# Redesigning a minibinder against Blautia polyA polymerase

Target, polyA polymerase from Blautia (possibly a single domain): MKINRIKDFESFFKVVDKCKGRVDIVSPEGDNIVLNSQLCRFVLTALVQSGDTLLDTLELHCENPDDAALFIKYMMEE

Starting binder, 78 residues: GLNHRTLTLSRSEIRELPARFGFRPQEETGERVFWSPDPDDDSRVVVLRFLSESSALLFARDADTGQEFNFPVTLLPN

Computed backbone of the complex, before any changes:
């Protein structure tokens, strides 16, 4: 699932906190950023705040497919 | 992983950001700041080393996920 540039990280990470499974952002290079980790949340936030344009193409991967619906709702309400 | 990316943030932004994710400054000099969640727990760490008025290096490691990040930092004026 592709995500747009995140404008409100607090709201985005609260959705991650509601998830039952592991949630990753996959970079264009194929590297994982594990959103269940606070360190990885810091890294993602720092990269996006730096204006990294490659992050506009990031893919969200939910280990539990039921969790994906939470992110679809979040993105529609932006 | 994300080894070709550069962070671009002001000095104040990069110094304040780790706290939003539960990281506390444990050691600080004029050239280096070390953060971790707790003084007794170094499983997740962030280290920032200032090289000049306009540049720094950031290291971040999460031993639980096995992820490690090294970023050059371009420091914007405050």
């Amino acid at each position: 699932m592709k995500i747009n540039r995140i404008k409100d990280f607090e709201s985005f990470f609260k959705v991650v906190d509601k998830c039952k499974g592991r949630v990753d952002i996959v970079s264009p290079e194929g590297d994982n950023i594990v959103l269940n980790s606070q360190l990885c949340r810091f890294v993602l936030t720092a990269l996006v705040q730096s204006g990294d344009t490659l992050l506009d193409t990031l893919e969200l991967h939910c280990e539990n497919p039921d969790d994906a619906a939470l992110f679809i709702k979040y993105m529609m309400e932006e | 992983g994300l080894n070709h990316r550069t962070l671009t943030l002001s000095r104040s932004e990069i110094r304040e950001l780790p706290a939003r994710f539960g990281f506390r400054p444990q050691e600080e000099t004029g050239e280096r700041v070390f953060w971790s969640p707790d003084p007794d727990d170094d499983s997740r760490v962030v280290v920032l080393r200032f090289l000049s008025e306009s540049s720094a290096l950031l290291f971040a490691r999460d031993a639980d996920t096995g992820q490690e990040f090294n970023f050059p930092v371009t420091l914007l004026p405050n």

The site centers on a helical stretch of the target that displays Leu39, Phe42, Val43, Ala46 and Leu47. Around this hydrophobic surface lie Phe13, a strand from Asp31 to Val34, and polar residues including Ser37, Ser50 and Asp52.

Nothing here is measured: all structures and outcomes are computed predictions. Each mutant is compared with the parent sequence, meaning the best design so far.

## 1. F21Y

Q: Binder Phe21, in the helix, rests against target Phe13, Gln38, Arg41, Phe42 and Thr45. What does tyrosine do here?

A: The calculation has no real preference, so the parent sequence stays. Tyr21 keeps these contacts and adds a hydrogen bond to target Thr45, which may only repay the cost of removing water from the hydroxyl.

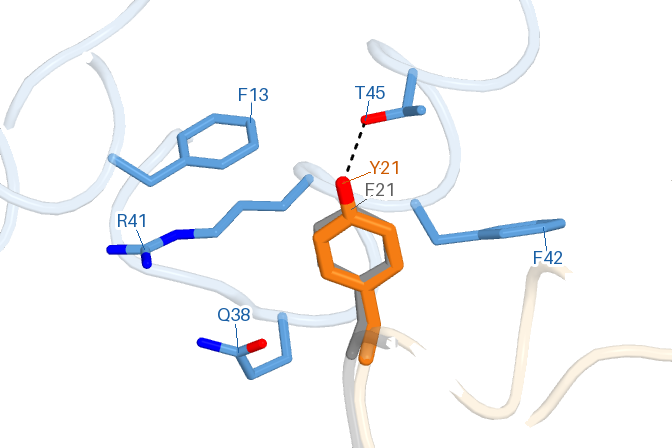
F21Y beside target Phe13, Gln38, Arg41, Phe42 and Thr45, with the old side chain gray, the new one orange and target residues blue. These views use one predicted model apiece and draw its polar contacts as dashes; the description keeps to bonds found in a majority of the models.

## 2. T8R

Q: Binder Thr8, in the first strand, makes a backbone hydrogen bond to target Ser50. How does arginine compare?

A: It is neither favored nor disfavored, and is not kept. Arg8 leans on Ser50 and retains the bond, as expected of an interaction made by the backbone.

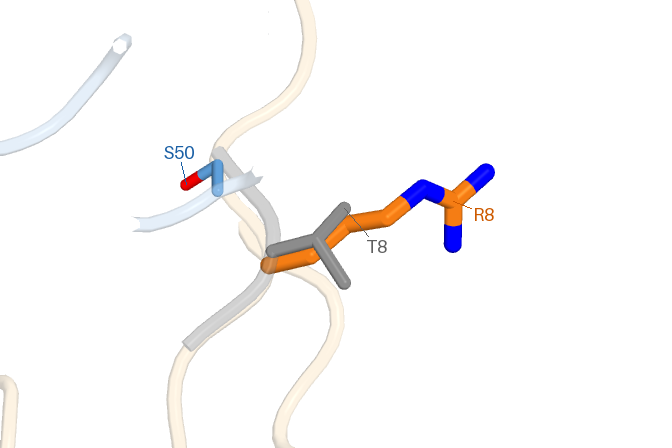
T8R beside target Ser50.

## 3. F23G and R61S

Q: Binder loop residue Phe23 covers target Gln38 and Leu39, while Arg61, in the fifth strand, grazes Leu39. What if they become glycine and serine?

A: The calculation disfavors this mutant, and it is dropped. Ser61 still grazes Leu39, but Gly23 has no lasting contact. Binder Leu58 and Phe69 also lose contacts, although others form elsewhere. Removing the aromatic ring is the likelier cause, but the substitutions are not tested separately.

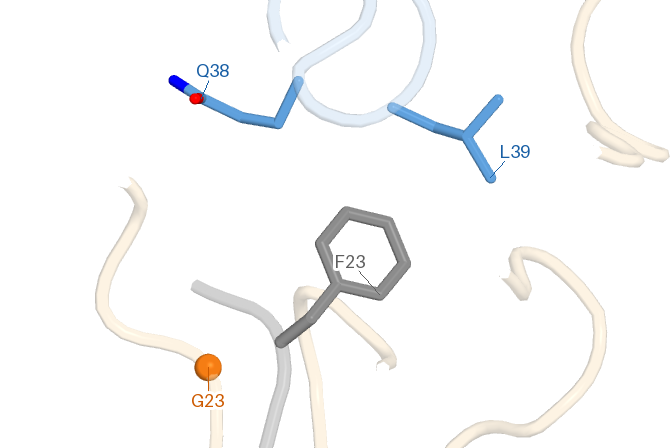
F23G beside target Gln38 and Leu39.

## 4. S43R and T65V

Q: In the binder's loops, Ser43 has no lasting target contact and Thr65 touches target Val34. How do arginine and valine fare?

A: The pair is favored by the calculation and enters the parent sequence. Arg43 makes no stable contact, while Val65 meets target Val34 and Ser37. Nearby, binder Gln67 gains a hydrogen bond to target Asn32 and contact with Cys40. Replacing threonine's hydroxyl with a methyl plausibly suits the nonpolar Val34, though S43R may contribute too.

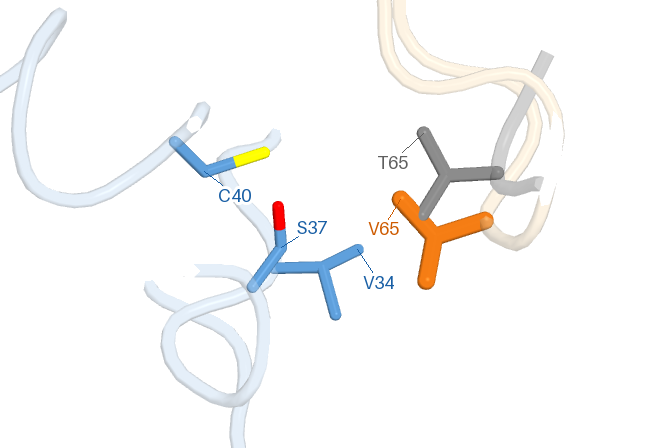
T65V beside target Val34, Ser37 and Cys40.

## 5. L9V and Q67M

Q: Binder Leu9, in the first strand, touches target Gln49. Binder Gln67, in the sixth, hydrogen-bonds to target Asn32 and the Val34 backbone and lies against Val34 and Cys40. What do valine and methionine change?

A: The result is about level, and neither is kept. Val9 only brushes target Ser50, and Met67 keeps the packing without the hydrogen bonds. Those bonds seem dispensable here, perhaps offset by a new contact between binder Ile14 and target Phe42.

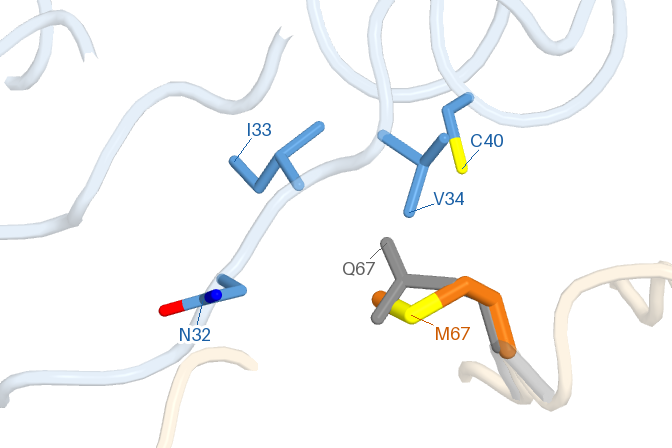
Q67M beside target Asn32, Ile33, Val34 and Cys40.

## 6. D62M and Q67Y

Q: Binder Asp62, in the fifth strand, hydrogen-bonds to target Ser37 and touches Leu39, while binder Gln67 engages target Asn32, Val34 and Cys40. What if they become methionine and tyrosine?

A: This mutant is strongly disfavored and is discarded. Met62 still touches Leu39 and Tyr67 meets Asn32, Val34 and Cys40, but both positions lose their hydrogen bonds. Binder Phe21, Val65 and Phe69 lose contacts as well. Since the Q67M mutant tolerates losing glutamine's bonds, the likelier causes are the loss of Asp62, the bulk of tyrosine, or both.

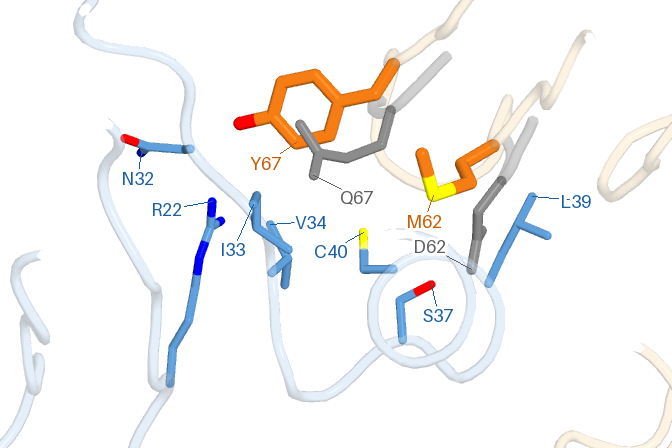
Q67Y and D62M near target Asn32, Val34, Ser37, Leu39 and Cys40.

## 7. L9F and A60R

Q: Binder Leu9 touches target Gln49, and binder Ala60, in the fifth strand, sits against target Leu39. How do phenylalanine and arginine fare?

A: The calculation strongly disfavors them, so the parent sequence stands. The binder cannot be placed reliably on the target, leaving the new contacts unknown. A long, charged arginine may not fit against Leu39, but the larger ring at position 9 could also be responsible.

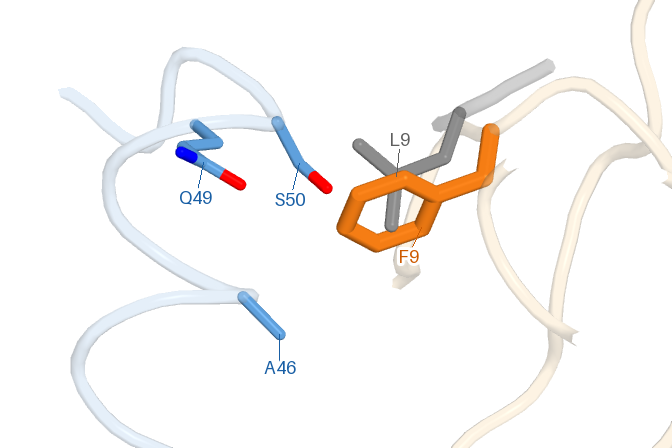
L9F near target Ala46, Gln49 and Ser50.

## 8. R5S and Q67T

Q: Binder loop residue Arg5 forms a salt bridge with target Asp52 and lies along Leu47 and Leu54. Binder Gln67 meets target Asn32, Val34 and Cys40. What happens with serine and threonine?

A: Little changes overall, and the pair is not adopted. Ser5 hydrogen-bonds to Asp52, Thr67 touches only Cys40, and binder Gly1 gains a backbone hydrogen bond to target Glu29. The new bonds may compensate for what the shorter side chains give up.

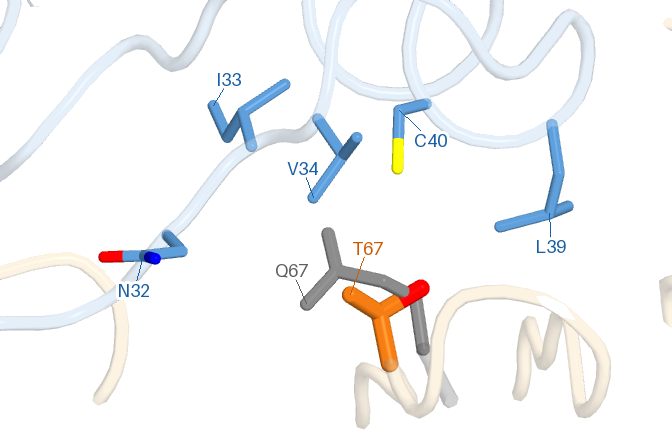
Q67T near target Asn32, Ile33, Val34, Leu39 and Cys40.

## 9. P18A

Q: Binder Pro18, in the helix, rests on target Phe42. How does alanine compare?

A: Alanine is favored by the calculation and joins the parent sequence. It only grazes Phe42, and binder Gln67 loses a hydrogen bond to target Asn32, so the contacts do not explain the gain. Alanine may steady the helix by supplying the backbone NH that proline lacks.

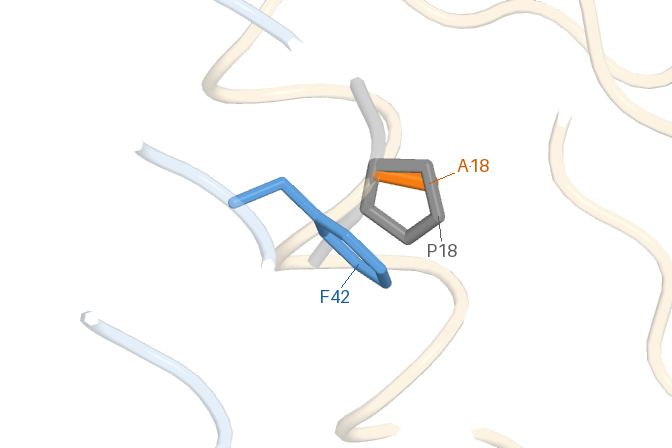
P18A beside target Phe42.

## 10. T8R and A19E

Q: Binder Thr8 bonds through its backbone to target Ser50, while Ala19, in the binder's helix, has no lasting contact. What do arginine and glutamate bring?

A: The calculation is indifferent, and neither is retained. Arg8 keeps the bond and again rests on Ser50. Glu19 does not engage the target, so its charge probably finds no partner there.

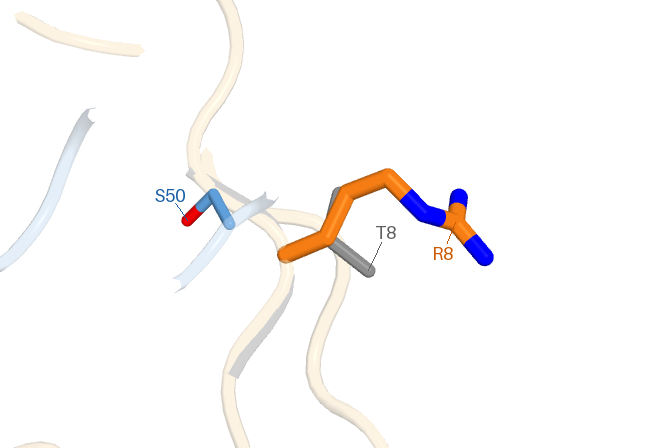
T8R next to target Ser50.

## 11. R15A and F21Y

Q: In the binder's helix, Arg15 has no stable target contact, while Phe21 sits among target Phe13, Gln38, Arg41, Phe42 and Thr45. What if they become alanine and tyrosine?

A: The mutant is about even with the parent sequence, which stays. Ala15 remains off the interface, and Tyr21 keeps the ring contacts and bonds to Thr45. The shared ring appears to matter more than the hydroxyl.

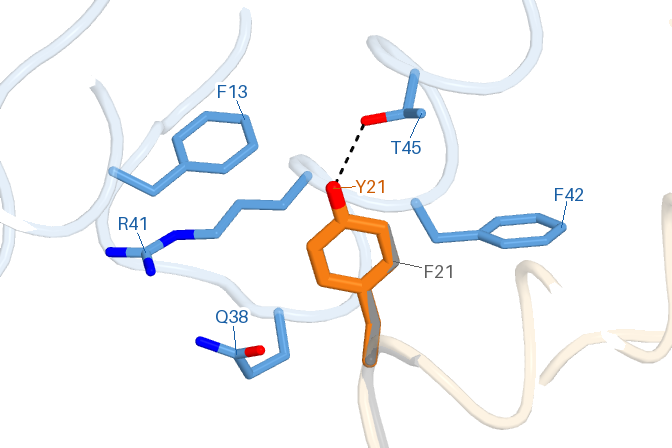
F21Y among target Phe13, Gln38, Arg41, Phe42 and Thr45.

## 12. F21Y

Q: Binder Phe21 occupies that same patch around target Phe42. How does tyrosine alone fare in the current parent sequence?

A: It is neither favored nor disfavored, and Phe21 remains. The packing holds and the bond to target Thr45 returns, suggesting that R15A hides no benefit in the previous mutant.

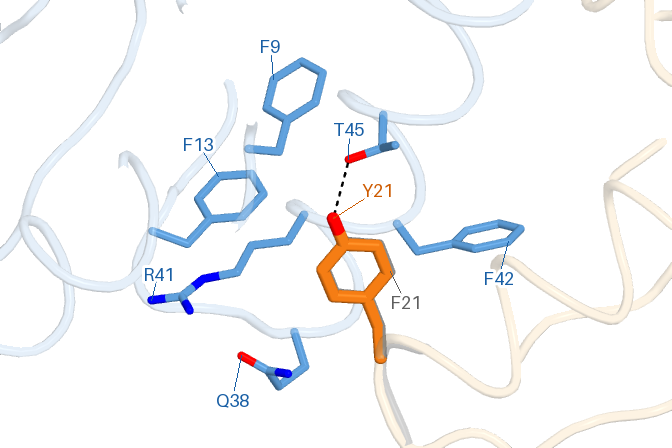
F21Y with target Phe9, Phe13, Gln38, Arg41, Phe42 and Thr45.

## 13. T8R

Q: Binder Thr8 still makes its backbone bond to target Ser50. What does arginine alone do now?

A: The calculation sees no clear difference, so Thr8 stays. Arg8 keeps the bond and touches Ser50, and binder Gln67 regains a bond to target Asn32. These additions apparently count for little.

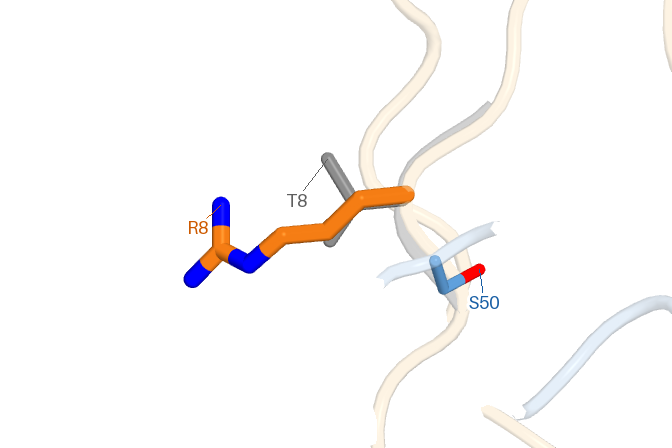
T8R with target Ser50.

## 14. F34I

Q: Binder Phe34, in the third strand, has no lasting target contact. What happens with isoleucine?

A: The outcome is essentially unchanged, and the substitution is left out. Ile34 is also off the interface, and the fold probably accepts either hydrophobic residue.

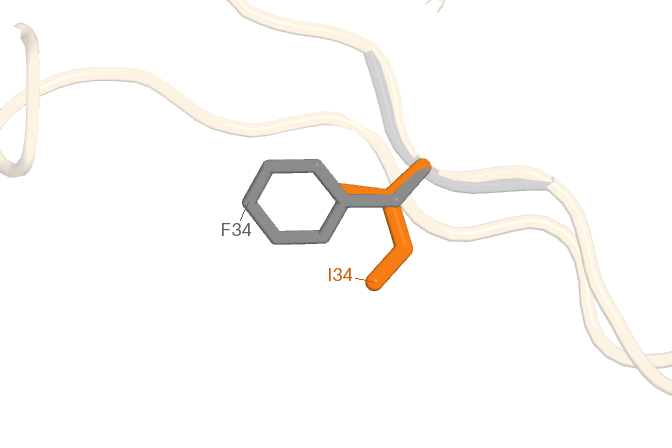
F34I, with no target residue near enough to draw.

## 15. E16A

Q: Binder Glu16, in the helix, makes no stable contact with the target. How does alanine fare?

A: Neither residue is preferred by the calculation, so Glu16 stays. Ala16 makes no stable contact either, and the charge here seems unimportant to the interface.

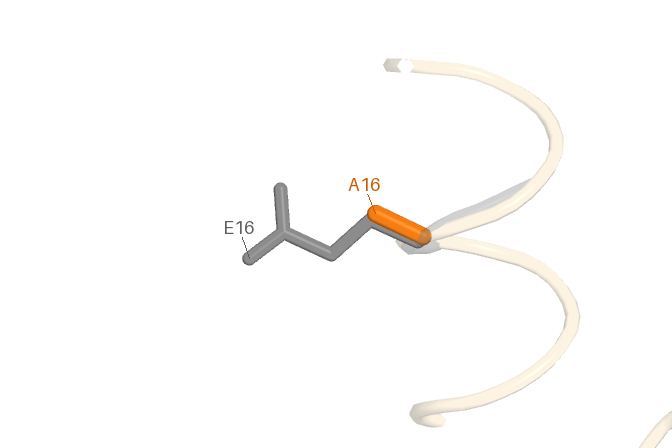
E16A, with no target residue within drawing range.

## 16. T6I and F21Y

Q: Binder loop residue Thr6 brushes target Ser50, and binder Phe21 meets target Phe13, Gln38, Arg41, Phe42 and Thr45. What do isoleucine and tyrosine do together?

A: They come out about level with the parent sequence and are not kept. Ile6 still only brushes Ser50, probably too lightly to matter, and Tyr21 again adds its bond to Thr45.

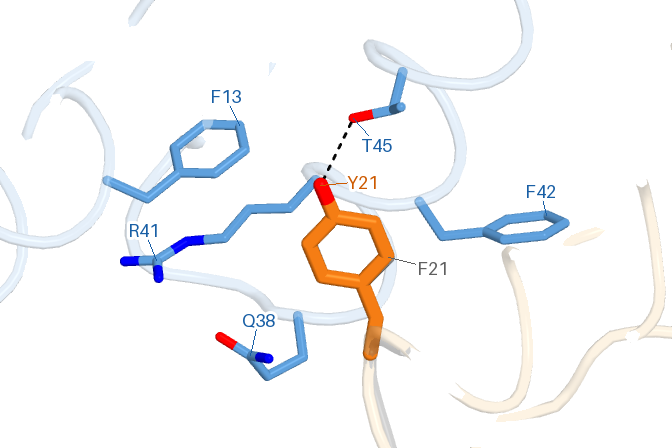
F21Y against target Phe13, Gln38, Arg41, Phe42 and Thr45.

## The final design and what the target wants

The best design carries S43R, T65V and P18A. It is favored over the start by the calculation, and its interface is predicted with confidence.

Final sequence: GLNHRTLTLSRSEIRELAARFGFRPQEETGERVFWSPDPDDDRRVVVLRFLSESSALLFARDADVGQEFNFPVTLLPN

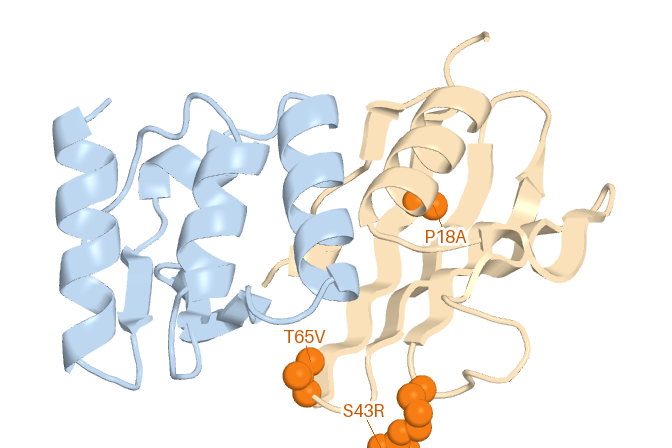
The final complex, with the target pale blue, the binder pale orange and side chains that differ from the start as orange spheres.

The predictions favor broad hydrophobic coverage of the target's helical face. Binder Leu17, Phe21, Val46 and Leu58 surround target Phe42, and binder Phe23, Ala60 and Phe69 cover target Leu39. Binder Leu7, Leu9 and Phe71 extend the coverage over target Val43, Ala46 and Leu47. Polar links join binder Asp62, Arg5 and the Thr8 backbone to target Ser37, Asp52 and Ser50, respectively.

On the binder, the predictions favor alanine at helix position 18 and valine at 65, the latter tested only alongside Arg43. Either phenylalanine or tyrosine serves at 21, and arginine at 8 adds no clear benefit. They also favor keeping a ring at 23, a small residue at 60 and a hydrogen-bonding aspartate at 62, although each of these lessons rests on a paired substitution. The changes to avoid are those that strip packing from target Leu39, crowd it with a large charged side chain, or trade the neighboring hydrogen bonds for bulk.